The target is spermidine acetyltransferase.

Target sequence: MIRLEAITKDNFQECIYLDIEEDQKKFVAANIYSIAGAYVALTNKDFIPMIYAIYYKDIMVGFIAMSYELENGAYYYDVYRFMIDKRYQNKGYGKEALQKALEIIRTYPHGKASVVKVIYTKDNLKAKKIYESIGFKDTGSVNSDGEIIAQLHL

Starting minibinder sequence: MEKMNREEFKKFAIENLEAVIKLIAEDLPDLAEKMKDFYENHPEKLDKFIDAAHALEDPVEGAVLFVAMIMYYVLTGEEPNPEDFLQ

Backbone model:
């Protein structure tokens, strides 16, 4: 059973070293950048972050970062970083984690919204299949980086 | 998004660093302490990280990069490469 747990002093170090198998500094830096971005957003009131480590039993298998944002007069929830450590991929953990994230979002912890948004690169067919299986549909729009924007109605 | 000169950005980035240290002290006290130690005791590296972060046009993204580079350095002991944080 997948659990989402807050980032704390006890799990922070493990979280930033997810995907360490290839010993690539850029994966550690990317995880740190996402966490730093959340704290800076809080200080600037840019968006409200919701950041979780993903657990299967007692094993941290991934990381999910979400936000509550206002755009064009409408609030929405957004998943802006979502990763499952490569050692634990292809086991259904990603889909289960997103289902748990939606359970949290449907409690409207920071306010009401009509949609949840996700982004993915057009060549990321695994992410596309997971999002579609949960009910996300492409909006037909892309962000400034060319990533596909999909949404799910709450 | 308004561009900042280096002096304006340094002030903005340091204000963000101080606020982040205070905020994370509740959940990540050891990290907060290490970041505070960096701020107080590594002024040459601080300026180097300011210059790297100032290269970004968006000052908020620059502040995120600045804070992220400090977190990386104090957690790993290794010199951050700014390009590794940006995807």

All structures and effects on binding described here are computed predictions, not measurements.

The first trial makes V60L, and predicted affinity rises. Val60, in the binder's fourth helix, only grazes the target's Val40, whereas leucine packs against the target's Asn44 and Asp46. The longer side chain probably spans a gap that valine leaves open. This design becomes the incumbent, the best so far and the basis for further mutations.

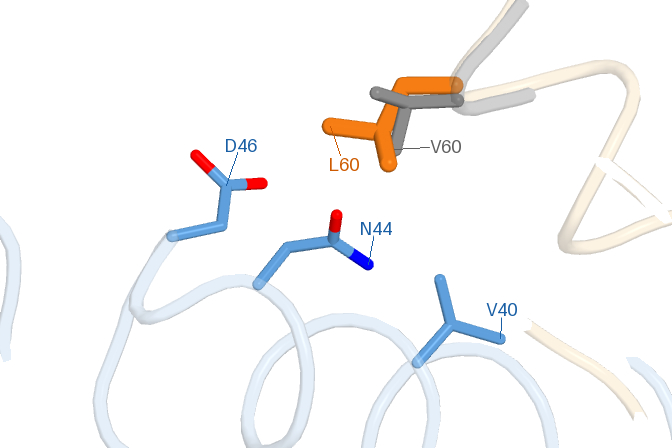
V60L beside Val40, Asn44 and Asp46, with the old side chain in gray, the new one in orange and target residues in blue. In every panel, a dashed line is a polar contact in that particular model; the text goes by what most predictions agree on, which may be fewer bonds.

With L23I/D27E, both in the binder's first helix, computed binding is essentially unchanged. Isoleucine keeps Leu23's contact with the target's Tyr39 but gives up Leu42, and the binder's Met71 also loses Tyr39. Glu27 forms a backbone hydrogen bond with the target's Lys9, which Asp27 only brushes. Gains and losses may cancel, and the incumbent stays.

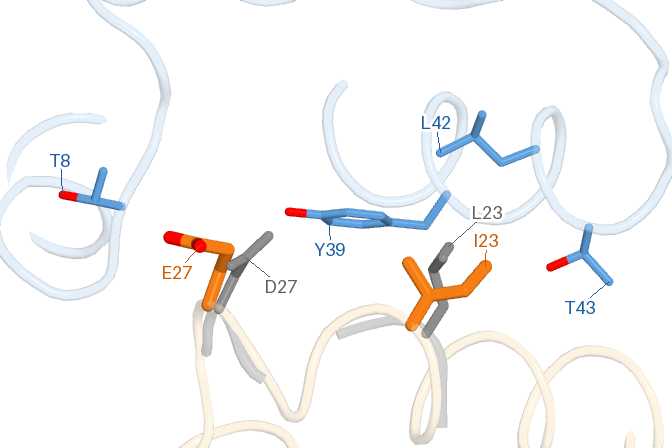
L23I/D27E with the target's Thr8, Tyr39, Leu42 and Thr43.

F49L leaves predicted affinity about level. Position 49 lies in the binder's third helix, where neither phenylalanine nor leucine makes lasting contact with the target. The mutation is set aside.

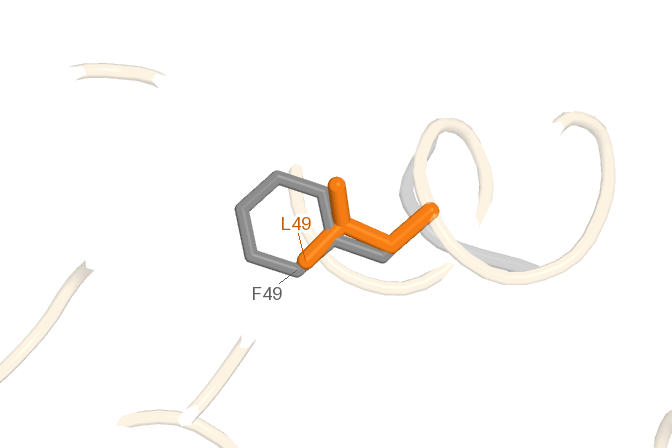
F49L, with no target residue near enough to show.

Next comes L31M/L60V, and computed binding goes down. In the binder's second helix, methionine rests on the target's Phe12 just as Leu31 does. Returning to valine at 60 gives up the packing on the target's Asn44 and Asp46. Elsewhere, the binder's Pro29 gains Lys9 and its Met71 loses Tyr39. The first trial makes the shorter residue at 60 a likely cause, though L31M may contribute. Both leucines stay.

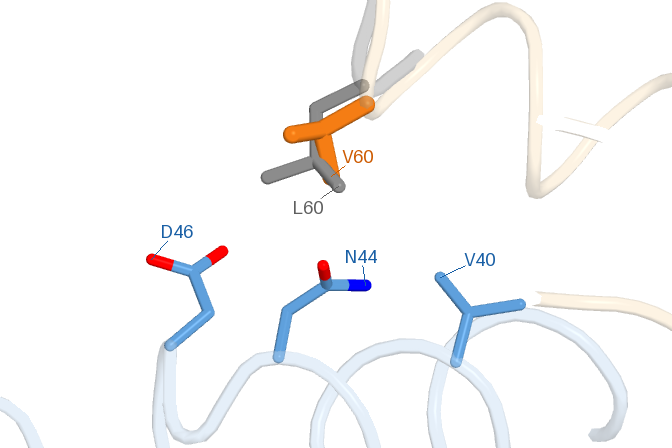
L60V with the target's Val40, Asn44 and Asp46.

For A19G/I24A, predicted affinity rises. Both mutations shrink side chains in the binder's first helix. Gly19 retains little of alanine's contact with the target's Thr43, while Ala24 still packs on Tyr39 as isoleucine does. The binder's Leu28 shifts from the target's Lys9 to Thr8, and its Leu60 and Leu65 lose Asp46 and Tyr33, respectively. These contacts do not explain the gain, although less bulk might let the helix settle more comfortably. The pair enters the incumbent, with neither mutation credited alone.

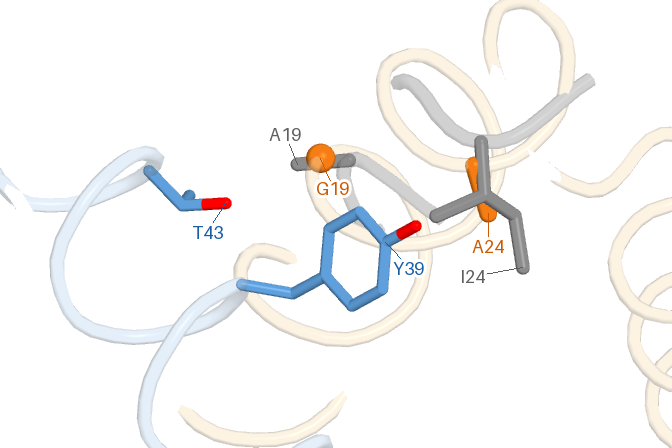
A19G/I24A with the target's Tyr39 and Thr43.

D47E makes no appreciable difference to computed binding. It lengthens an acidic side chain in the binder's third helix, and neither version holds on to the target. The binder's Leu28 regains contact with the target's Lys9, to no evident benefit, and Asp47 is retained.

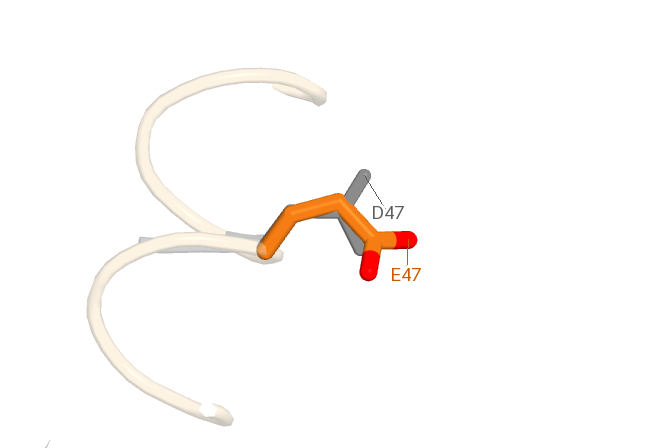
D47E, with no target residue close enough to draw.

After H54N, predicted affinity holds steady. This is another third-helix position, and both histidine and asparagine lack a stable partner on the target. The incumbent is unchanged.

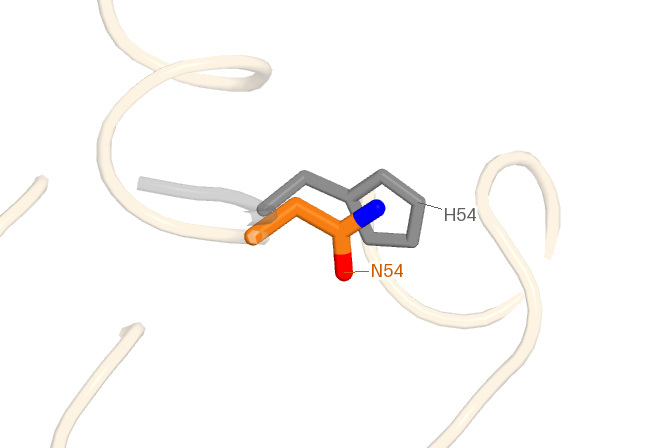
H54N, with no target residue in range.

E78Q leaves computed binding much as it was. Glu78, in a binder loop, forms a salt bridge with the target's Lys25, and neutral glutamine makes no persistent contact. The bridge seems to be worth little, as is common for exposed charge pairs that compete with water. The incumbent keeps Glu78.

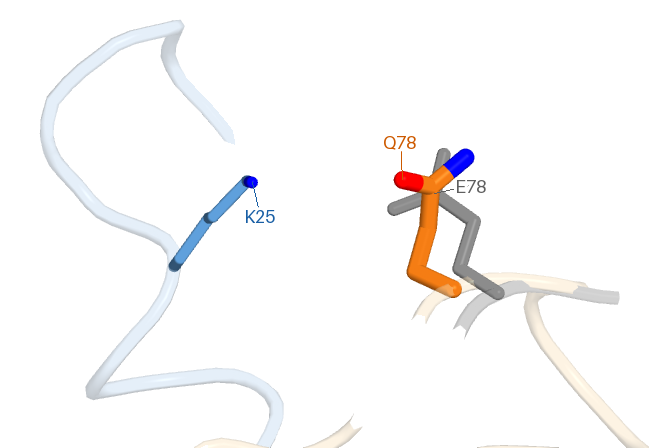
E78Q with the target's Lys25.

The next trial makes Y72N, and predicted affinity falls sharply. Tyr72, in the binder's fourth helix, covers the target's Val28, Ala29 and Ile32. With asparagine, no reliable bound arrangement emerges, so there are no new contacts to inspect. A small polar amide is plausibly a poor partner for this nonpolar patch, and it is discarded.

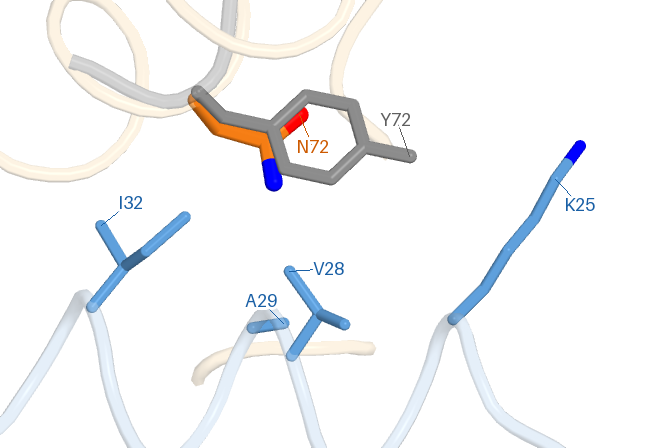
Y72N with the target's Lys25, Val28, Ala29 and Ile32.

With A24W/A68L, computed binding goes down steeply. In the incumbent, Ala24 of the first helix sits against the target's Tyr39, and Ala68 of the fourth against Tyr33. The mutant cannot be placed on the target with any certainty. Small residues often let helices approach closely, so crowding is a reasonable guess, but either mutation or both could be responsible. The alanines remain.

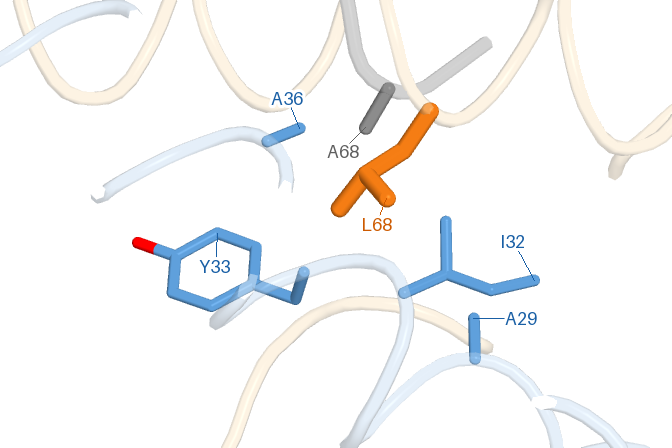
A68L with the target's Ala29, Ile32, Tyr33 and Ala36.

Y72V follows, and predicted affinity rises by a large margin. Valine keeps only Ile32 of the target patch that tyrosine covers, and the binder's Leu75 loses the target's Ile16. Contact is therefore reduced, which cannot itself explain the gain. Valine is compact but, unlike asparagine, nonpolar, and it may fit more snugly against Ile32 than the ring does. Val72 joins the incumbent.

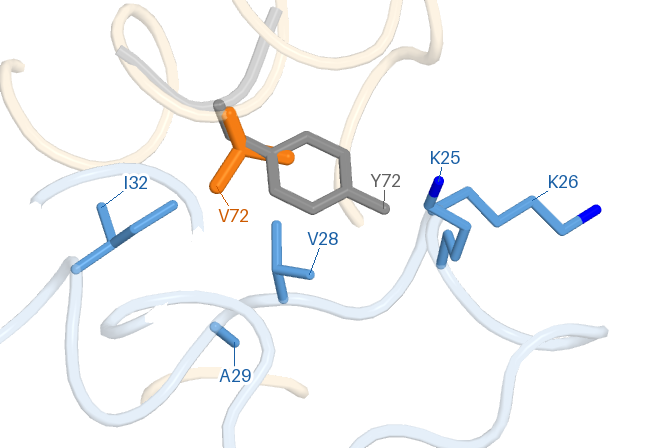
Y72V with the target's Lys25, Lys26, Val28, Ala29 and Ile32.

Under D27F/E78M, computed binding goes down. Phe27 in the first helix merely skims the target's Lys9 and Tyr39, much as aspartate does, while Met78 in the loop packs on Lys26, which glutamate now only grazes. The binder's Leu65 regains Tyr33 and its Met71 loses Tyr39. Replacing two acids with hydrophobic groups near target lysines may sacrifice electrostatic attraction, though the earlier E78Q result suggests that the charge at 78 matters little by itself. Neither mutation is adopted.

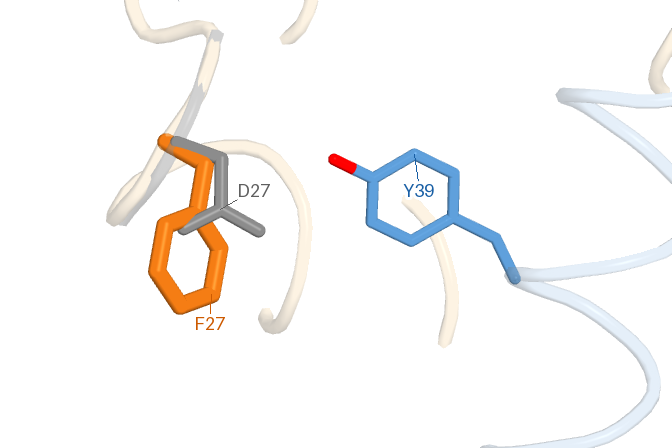
D27F with the target's Tyr39.

L28D is tried next, and predicted affinity falls a long way. From the loop after the binder's first helix, Leu28 packs on the target's Thr8, Phe12 and Tyr39. Aspartate abandons these and lies against Lys9. The binder's Asp27 gains a backbone hydrogen bond to Lys9, and its Leu75 recovers Ile16, but these evidently do not compensate. The aromatic surface appears to need a hydrophobic partner, so Leu28 stays.

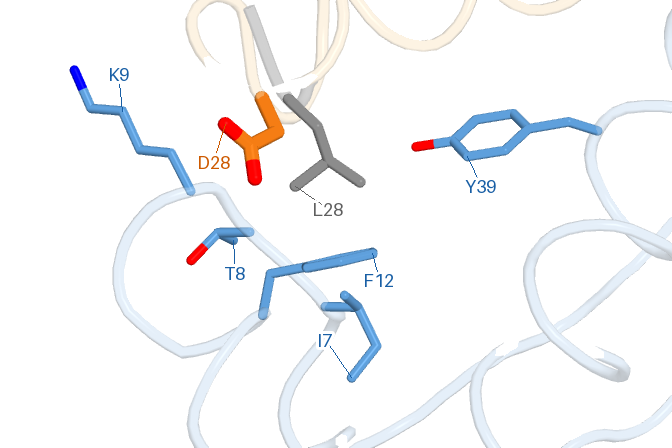
L28D with the target's Thr8, Lys9, Phe12 and Tyr39.

On making M71L, computed binding goes down. Met71, in the binder's fourth helix, stretches across the target's Ile32, Ala36 and Tyr39. Leucine misses Tyr39, while the binder's Leu28 and Leu65 pick up Lys9 and Tyr33, respectively. Methionine's long, flexible chain probably follows this surface better than a branched one. The lost contact may not be the whole reason, since L23I/D27E loses it without a net penalty. Met71 is kept.

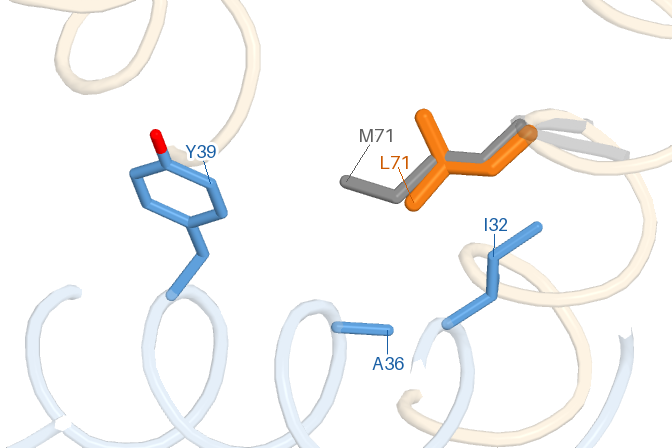
M71L with the target's Ile32, Ala36 and Tyr39.

For V72L, predicted affinity falls markedly. Leucine packs on the target's Ile32 as valine does, and the binder's Leu75 regains Ile16, so the contacts offer no clear explanation. Taking tyrosine, asparagine and leucine together, neither hydrophobicity nor small size seems sufficient. The site may favor valine's combination of both, with its branch close to the backbone. The incumbent stands.

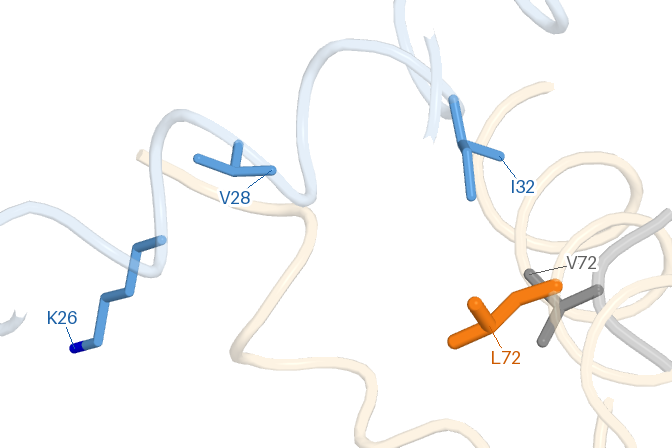
V72L with the target's Lys26, Val28 and Ile32.

L23F produces no real shift in computed binding. Phenylalanine keeps this first-helix position's contacts with the target's Tyr39 and Leu42 and adds Thr43. The binder's Val20 and Asp27 gain backbone hydrogen bonds to Thr43 and Lys9, respectively, while its Met71 loses Tyr39. The site seems to accommodate a ring without rewarding it, and Leu23 remains.

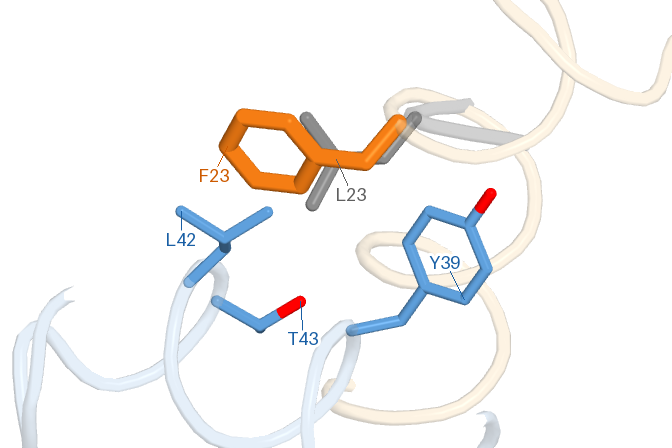
L23F with the target's Tyr39, Leu42 and Thr43.

The best design overall is the incumbent carrying A19G/I24A/V60L/Y72V. Its predicted affinity is far above that of the starting design, and its interface is modelled with confidence.

Final sequence: MEKMNREEFKKFAIENLEGVIKLAAEDLPDLAEKMKDFYENHPEKLDKFIDAAHALEDPLEGAVLFVAMIMVYVLTGEEPNPEDFLQ

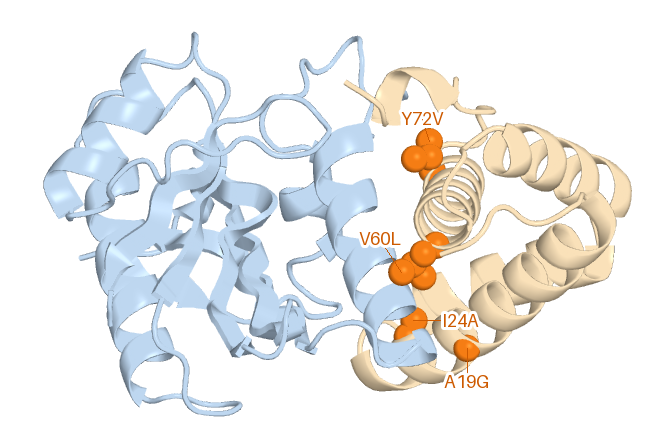
The whole final complex, with the target in pale blue, the binder in pale orange and side chains that differ from the start as orange spheres.

The predictions favor a mostly nonpolar binder face laid along the target's helical surface from Ala29 to Asn44, and reaching over to Phe12. On the binder's fourth helix, they favor leucine at 60 for reach toward the target's Asn44 and Asp46, flexible methionine at 71 across Ile32, Ala36 and Tyr39, and compact valine at 72 against Ile32. Binder position 28 needs a hydrophobic side chain such as leucine against the target's Phe12 and Tyr39. The binder's Val20, Val64, Val67, Leu75 and Phe85 add packing and its Asn16 hydrogen-bonds to the target's Asn44, though none of these is varied.

Small residues at binder positions 19 and 24 are favored as a pair, while position 23 appears to accept several hydrophobic shapes. The third-helix mutations and the salt bridge from position 78 have little computed effect. The predictions argue against a charge at 28, leucine at 71, asparagine or leucine at 72, enlarging 24 and 68 together, and making both 27 and 78 hydrophobic. On this target, they favor side chains that fit closely over those that simply touch more.